# Designing an antibody Fv against Ten1

The target is Ten1 from Schizosaccharomyces pombe.

Target sequence: MDSAKLIFINQINDCKDGQKLRFLGCVQSYKNGILRLIDGSSSVTCDVTVVLPDVSIQKHEWLNIVGRKRQDGIVDVLLIRSAVGINLPRYRQMVSERQKCD

Starting Fv, with VH and VL each numbered sequentially: VH: EVQLVQSGAEVKKPGSSVKVSCKASGGTFSDYWFSWVRQAPGQGLEWMGVIILIADFIDYAQKFQGRVTITADESTSTAYMELSSLRSEDTAVYYCARNPHLSPSGYFDYWGQGTLVTVSS VL: NFMLTQPHSVSESPGKTVTISCTRSSGSFGRNSVQWYQQRPGSAPTTVIYRYNKRPSGVPDRFSGSIDSSSNSASLTISGLKTEDEADYYCQSFNRLSFSWVFGGGTKLTVL

Here is the predicted structure of the unmutated complex.
């Protein structure tokens, strides 16, 4: 069983195909099970059709994602959670510190 | 046949810990979320936490943060719940329950038979 | 962050219909967010309704569920009531985004 790698959205393209990833992103758009997430100038397309077929997701909402990177750079989502109230600077510092220990 | 078989009843002293097991059969273990739900005598159902193996994710109800640890062993298809610093109000029947990963409702499709934990001096 | 409120007890005669309510304190029920469990004395709960109106295999069709958006409530209806239906009934709601598993306080159904 593989562990999810904690990363920023701008690092997804550097990950191996099939890599299990954990990241945070802000909703840019959501339609027909396809979710576009951003963090600053970086973006990722997520396929949530398997895990979230009937739930409304709002633009500008922050979400925690666990998923697998596809070869085309889309993330197949395994788990999606709201990150309402997240302290972004503190979160980003935590991710950076965890990556140093990796 | 789907079964969730839990470990037997326990009598514990205040301040100690208890670890309850839940062995799952039927289906692929990692296709399900495993939750722990307790019921004090004469009381309702109270969710404690969940483990989601496929997503490498564990979450706990705020009330139990710091006292509960949920784990699983995929090779034996067994989920575990450990509750520490036991008090008399922790006397309850503890259930494991599962829901399919692909279900948006989060309903528990099967429950274990329950494990009575009695905390007394 | 919400509560589910159920009546403490209901009673009805065999052959009649009973409805058990479940009222949500804030936010709305979604179609997939309410389940009903039956618990007989000394036994584990079993699912009688999921996704507000679906029955698992083996649950009789006299069990049905509904949602009323105007009162922000869900209902479990048992028609053709039998003495074997005497049990505690719990509603439960789950929000996948907030990971909020919430149970109602339970309703004791007595069949007289």
């Amino acid at each position: 069983m593989d562990s999810a790698k904690l990363i920023f959205i701008n690092q997804i393209n550097d990950c191996k195909d099939g890599q299990k990833l954990r990241f945070l992103g802000c909703v840019q758009s959501y339609k027909n099970g396809i979710l576009r997430l951003i963090d600053g100038s970086s973006s990722v397309t997520c396929d949530v059709t398997v895990v979230l077929p009937d739930v409304s997701i709002q633009k500008h909402e922050w979400l925690n994602i666990v998923g697998r990177k596809r070869q085309d750079g889309i993330v197949d989502v395994l788990l999606i959670r709201s990150a309402v109230g997240i302290n972004l600077p503190r979160y980003r510092q935590m991710v950076s510190e965890r990556q140093k220990c990796d | 046949e789907v079964q969730l078989v839990q470990s037997g009843a326990e009598v514990k002293k205040p301040g100690s810990s208890v670890k309850v097991s839940c062995k799952a059969s039927g289906g692929t273990f990692s296709d399900y979320w495993f939750s722990w739900v307790r019921q004090a005598p004469g009381q309702g159902l109270e969710w404690m936490g969940v483990i989601i193996l496929i997503a490498d994710f564990i979450d706990y109800a705020q009330k139990f943060q710091g006292r509960v640890t949920i784990t699983a062993d995929e090779s034996t298809s067994t989920a575990y719940m450990e509750l520490s610093s036991l008090r008399s109000e922790d006397t309850a029947v503890y259930y494991c329950a599962r829901n399919p990963h692909l279900s948006p409702s989060g309903y528990f499709d099967y429950w274990g038979q329950g494990t009575l934990v009695t905390v007394s001096s | 962050n919400f509560m589910l409120t159920q009546p403490h007890s209901v009673s009805e005669s065999p052959g009649k219909t009973v409805t058990i309510s479940c009222t949500r304190s804030s936010g709305s029920f979604g179609r997939n967010s309410v389940q009903w469990y039956q618990q007989r004395p000394g036994s584990a709960p079993t699912t009688v309704i999921y996704r507000y109106n679906k029955r698992p295999s083996g649950v009789p069709d006299r069990f049905s569920g509904s949602i009323d958006s105007s009162s922000n409530s869900a209902s479990l209806t048992i028609s053709g009531l039998k003495t074997e239906d005497e049990a505690d009934y719990y509603c439960q709601s789950f929000n996948r985004l907030s990971f909020s598993w919430v149970f109602g306080g339970g309703t004791k159904l007595t069949v007289l």

All structures and binding outcomes here are predicted by a model, not measured.

## Valine in place of VH Asp56

What happens when an acidic side chain turns hydrophobic?

Result: Predicted binding is greatly reduced. Aspartate forms a salt bridge with target Arg22 and hydrogen-bonds to the backbone of target Ala4. Valine's side chain can do neither, and the model cannot place this variant reliably.

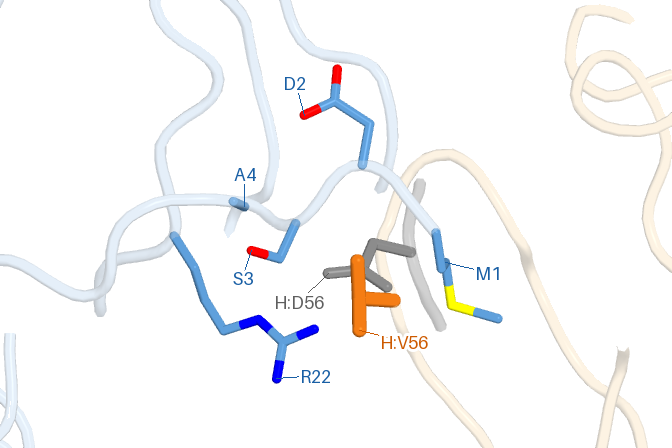
Valine in place of VH Asp56 near target Ala4 and Arg22, with the old side chain gray, the new orange and target residues blue. Throughout, dashed lines are the polar contacts of just the one model drawn; the discussion ignores those that don't recur across predictions.

## Aspartate in place of VL Phe99

Can a charge stand in for an aromatic ring?

Result: The variant ranks far lower. Phenylalanine rests against target Leu79 and Arg81, whereas aspartate yields no dependable complex. Despite the arginine, this patch seems to need a nonpolar partner.

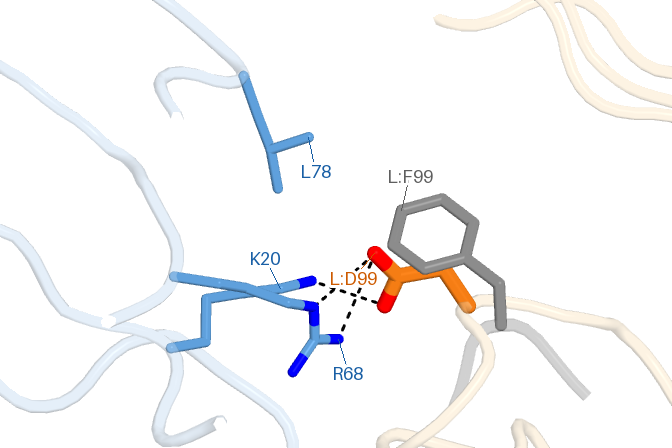
Aspartate in place of VL Phe99, with the old binder overlaid on the new pose, near target Lys20, Arg68 and Leu78.

## Valine in place of VH Ile54

Does one carbon matter here?

Result: The change is predicted to be deleterious. Valine keeps the backbone hydrogen bond to target Lys20 but loses contact with target Leu78, probably through its shorter reach. VH Trp33 also leaves target Leu79.

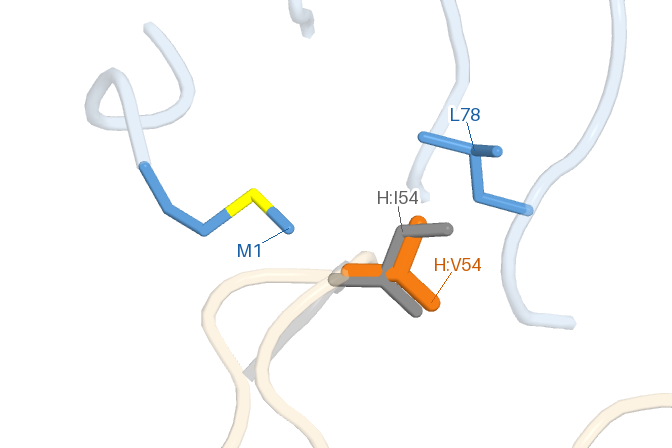
Valine in place of VH Ile54, near target Met1 and Leu78.

## Arginine in place of VH His101

How does CDR-H3 take a long, positive side chain?

Result: The variant ranks higher and replaces the start as the best design so far. Histidine touches target Leu78 and hydrogen-bonds to its backbone, while arginine only grazes target Val50. The Fv shifts: VH Pro104 meets target Val51, and VL Arg96 bonds with target Ser56 and Glu61, although VH Asp56 loses its bonds to target Ala4 and Arg22. The benefit probably comes from this repositioning.

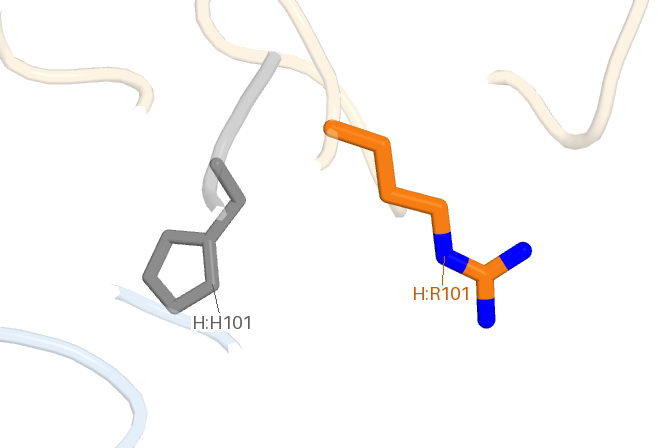
Arginine in place of VH His101, with the old binder overlaid on the new pose and no target residue close enough to draw.

## Histidine in place of VL Asn32

What if an amide becomes a polar ring?

Result: Predicted binding is reduced. Histidine keeps asparagine's contact with target Asp54 and adds a hydrogen bond to it. Other contacts form too, leaving the decline unexplained.

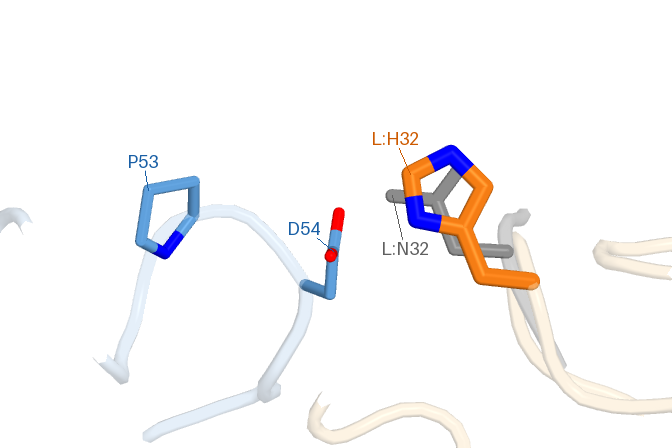
Histidine in place of VL Asn32, near target Pro53 and Asp54.

## Isoleucine in place of VL Leu97

Does moving a methyl branch make a difference?

Result: The change is predicted to be neutral. Both side chains skim target Ser82 and Val84, and isoleucine also brushes target Glu61. Lost CDR-H3 contacts with target Val50 and Val51 carry no evident cost. Leucine stays.

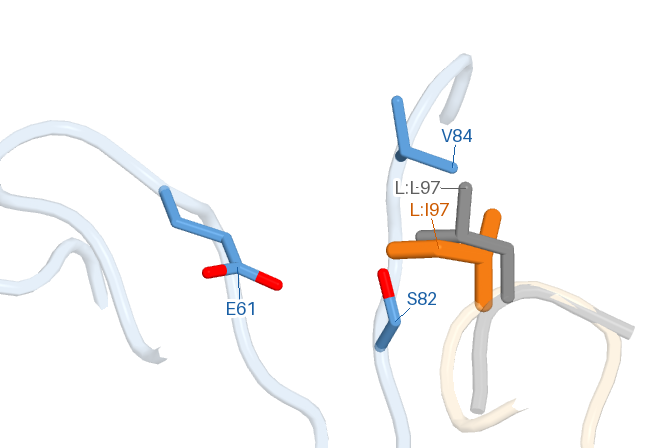
Isoleucine in place of VL Leu97, near target Glu61, Ser82 and Val84.

## Lysine in place of VH Ser103

What follows when a short hydroxyl side chain becomes a long amine?

Result: The modelled interface improves, and lysine is carried forward. Serine hydrogen-bonds to target Asp54 and the backbone of target Leu52. Lysine instead lies against target Leu52 and Pro53 and pairs backbone to backbone with target Val50. Its hydrocarbon stem plausibly suits this nonpolar stretch.

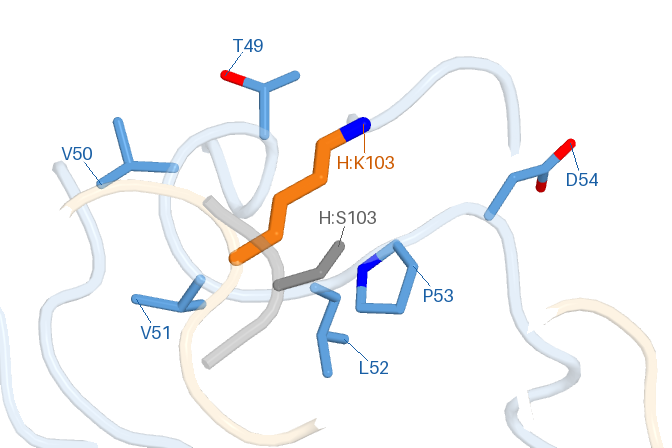
Lysine in place of VH Ser103, beside the target loop from Thr49 to Asp54.

## Histidine in place of VL Arg96

Can histidine do arginine's job?

Result: By the model, this variant is far less likely to bind. Histidine contacts target Val55 and Ser56 but forfeits the salt bridge to target Glu61. Shorter and mostly uncharged, it probably cannot replace that pairing.

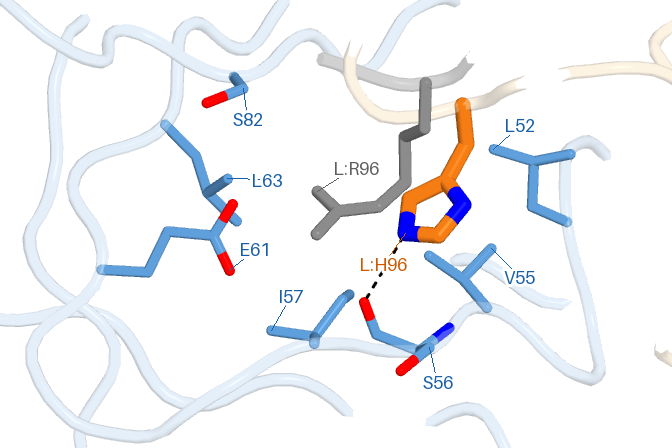
Histidine in place of VL Arg96, near target Val55, Ser56 and Glu61.

## Isoleucine in place of VL Leu97, with VH Lys103

How does this change fare in the current background?

Result: It ranks far lower. Leucine's glancing contacts give way to firmer packing against target Val84, but VH Ile54 loses its hydrogen bond to target Lys20, and VH Lys103 leaves target Leu52. These distant losses may explain why a once neutral change is now costly.

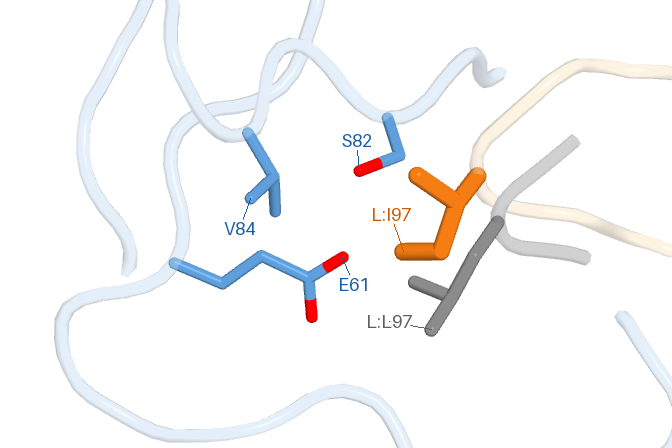
Isoleucine in place of VL Leu97, near target Glu61, Ser82 and Val84.

## Histidine in place of VL Asn32, with VH Lys103

And what does histidine do in this background?

Result: Predicted binding is essentially unchanged. Histidine settles against target Pro53 and Asp54, which asparagine only brushes, but closer contact brings no advantage. Asparagine stays.

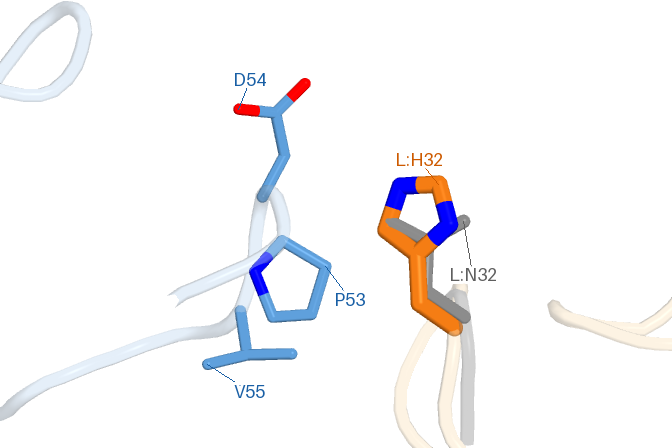
Histidine in place of VL Asn32, near target Pro53, Asp54 and Val55.

## Serine in place of VL Asn32

What about a smaller polar residue?

Result: The modelled interface deteriorates sharply. Serine makes no lasting contact, the Fv shifts, and VH Lys103 loses its hold on target Val50 and Leu52. Asparagine's light touch may help position the neighboring CDR-H3.

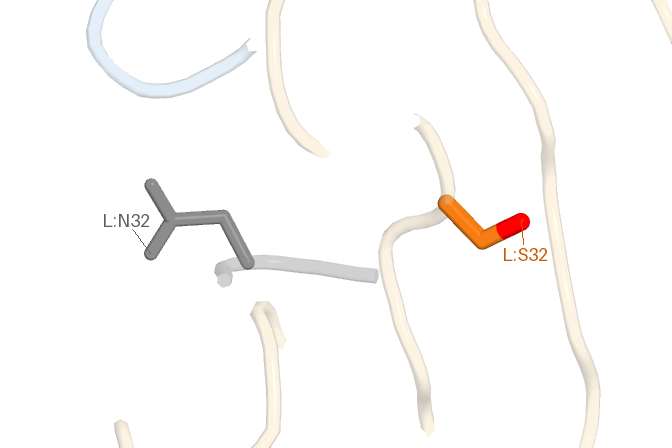
Serine in place of VL Asn32, with the old binder overlaid on the new pose and no target residue close enough to draw.

## Glutamate in place of VH Phe57

How does an acid compare with this CDR-H2 ring?

Result: The change is predicted to be strongly deleterious. Phenylalanine covers target Leu79 and Arg81. Glutamate forms salt bridges with target Arg22 and Arg81 but abandons the leucine, while CDR-H3 loses contacts with target Val50 and Leu52. Charge pairing apparently cannot repay the lost packing.

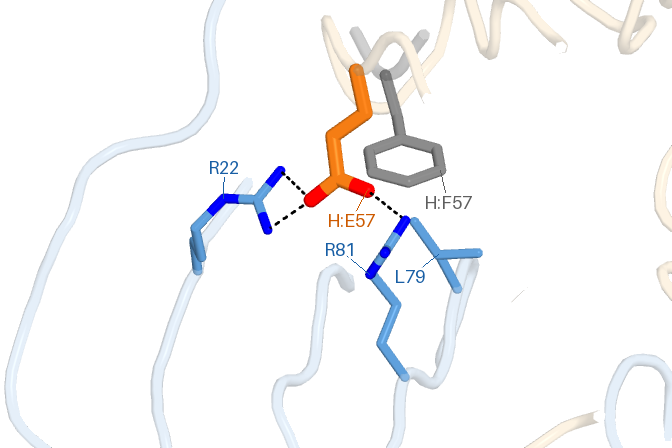
Glutamate in place of VH Phe57, near target Arg22, Leu79 and Arg81.

## Phenylalanine in place of VL Asn32

Does a large nonpolar ring suit this position?

Result: The variant ranks lower. Phenylalanine presses more closely on target Asp54 than asparagine does, but CDR-H3 loses packing against target Val51 and Leu52, possibly the more valuable contacts.

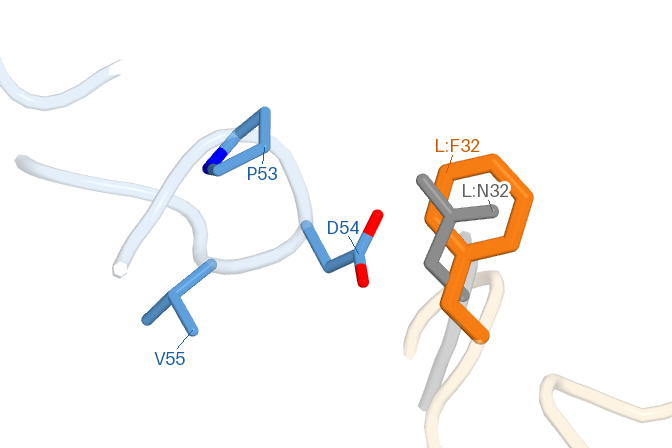
Phenylalanine in place of VL Asn32, near target Pro53, Asp54 and Val55.

## Tyrosine in place of VH Phe57

What does adding a hydroxyl do?

Result: Predicted binding is greatly reduced. Where phenylalanine sits against target Leu79 and Arg81, tyrosine leaves the model without a trustworthy arrangement. The site may have no room for a polar tip, though that is conjecture.

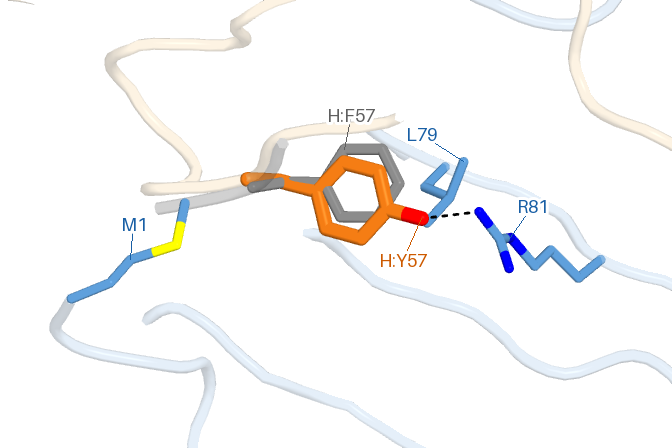
Tyrosine in place of VH Phe57, with the old binder overlaid on the new pose, near target Met1, Leu79 and Arg81.

## Phenylalanine in place of VL Arg31

What if CDR-L1 trades a charge for a ring?

Result: The variant ranks about the same, and arginine stays. Neither residue touches the target consistently, which probably explains the tolerance, although some CDR-H3 packing is lost.

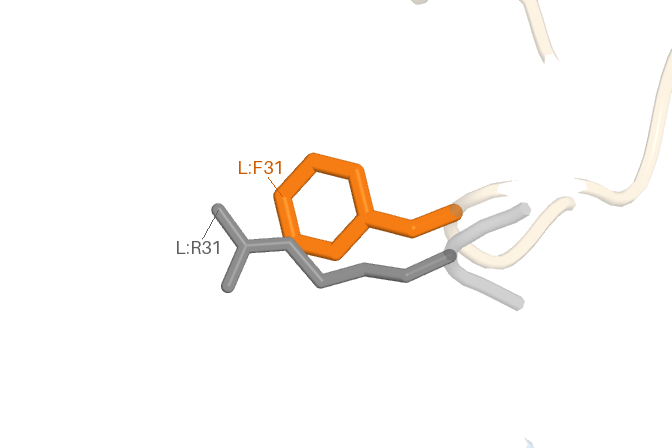
Phenylalanine in place of VL Arg31, with no target residue close enough to draw.

## Phenylalanine in place of VH Leu53

How does CDR-H2 respond to more bulk?

Result: Binding becomes far less likely, by the model. The ring leans on target Met1, which leucine hardly reaches, but the Fv moves and gives up contacts with target Val51, Leu52 and Leu79. A peripheral gain seems to displace central packing.

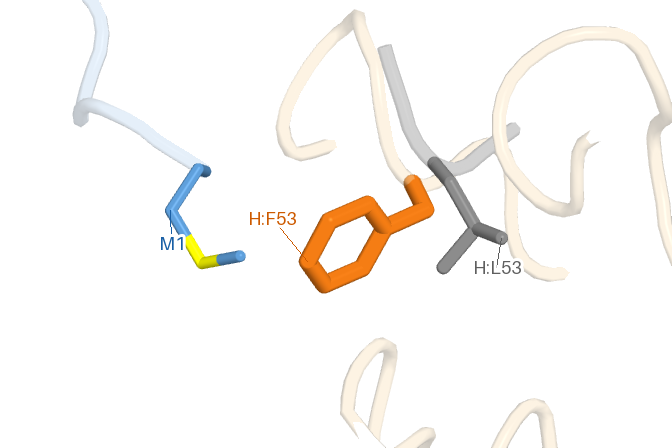
Phenylalanine in place of VH Leu53, near target Met1.

## Tyrosine in place of VH Ser105

How does CDR-H3 respond to more bulk?

Result: Predicted binding is improved, making this the best design so far. Serine only grazes target Val51 and Pro53. Tyrosine packs against both and target Asp54, and hydrogen-bonds to the backbone of target Ile80. VL Arg51 also gains a salt bridge to target Asp54. The ring appears to fill space that serine leaves empty.

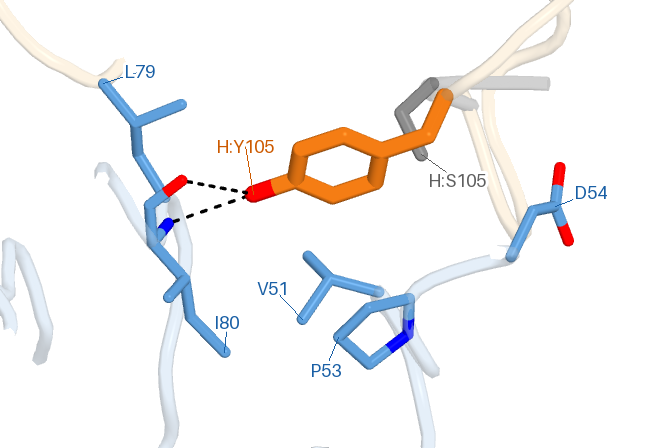
Tyrosine in place of VH Ser105, near target Val51, Pro53, Asp54 and Ile80.

## Glutamate in place of VH Asp56

What if the acid grows by one carbon?

Result: The change is predicted to be neutral, so aspartate stays. Its backbone hydrogen bond to target Arg22 gives way to glutamate's bonds with target Ser3 and Ala4, while contacts with target Asp54 are lost elsewhere. Gains and losses may cancel.

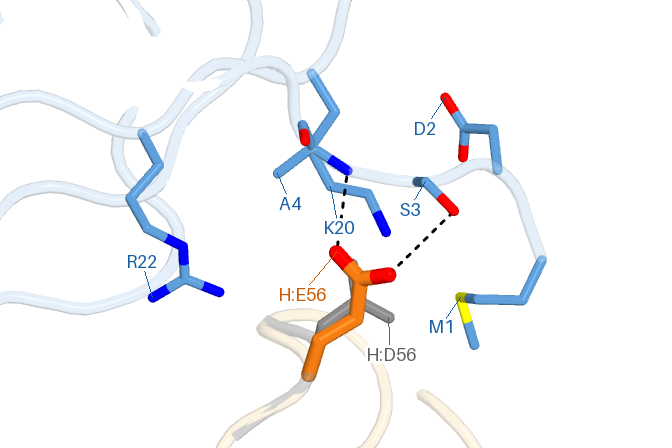
Glutamate in place of VH Asp56, near target Ser3, Ala4 and Arg22.

## The resulting design

The best design overall has arginine in place of VH His101, lysine in place of VH Ser103 and tyrosine in place of VH Ser105. It ranks far higher than the start, with a confidently predicted interface.

Final sequence: VH: EVQLVQSGAEVKKPGSSVKVSCKASGGTFSDYWFSWVRQAPGQGLEWMGVIILIADFIDYAQKFQGRVTITADESTSTAYMELSSLRSEDTAVYYCARNPRLKPYGYFDYWGQGTLVTVSS VL: NFMLTQPHSVSESPGKTVTISCTRSSGSFGRNSVQWYQQRPGSAPTTVIYRYNKRPSGVPDRFSGSIDSSSNSASLTISGLKTEDEADYYCQSFNRLSFSWVFGGGTKLTVL

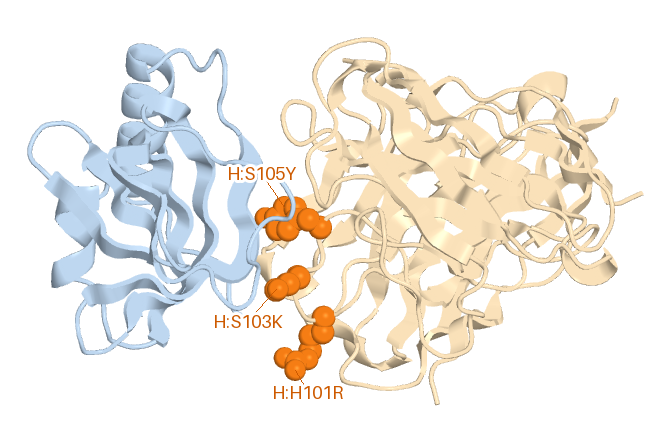
The whole final complex, with the target pale blue, the binder pale orange and the changed side chains as orange spheres.

## What does Ten1 want from a binder?

The predictions favor nonpolar cover around target Leu78, Leu79 and Arg81, supplied by phenylalanines at VH 57 and VL 99, isoleucine at VH 54, and VH Trp33. Along the target loop from Val50 to Asp54, they favor a long side chain at VH 103 and a hydrogen-bonding aromatic at VH 105, flanking VH Pro104, in the pose that arrives with VH Arg101. They also favor VL Arg96 opposite target Glu61, an acidic residue at VH 56 and a medium-sized polar one, preferably asparagine, at VL 32.

The predictions disfavor making either phenylalanine more polar, shortening VH Ile54, enlarging VH Leu53 and, once VH Lys103 is present, moving the branch of VL Leu97. Above all, they warn against gaining a local contact at the expense of the packing around target Leu79 and the Val50 loop.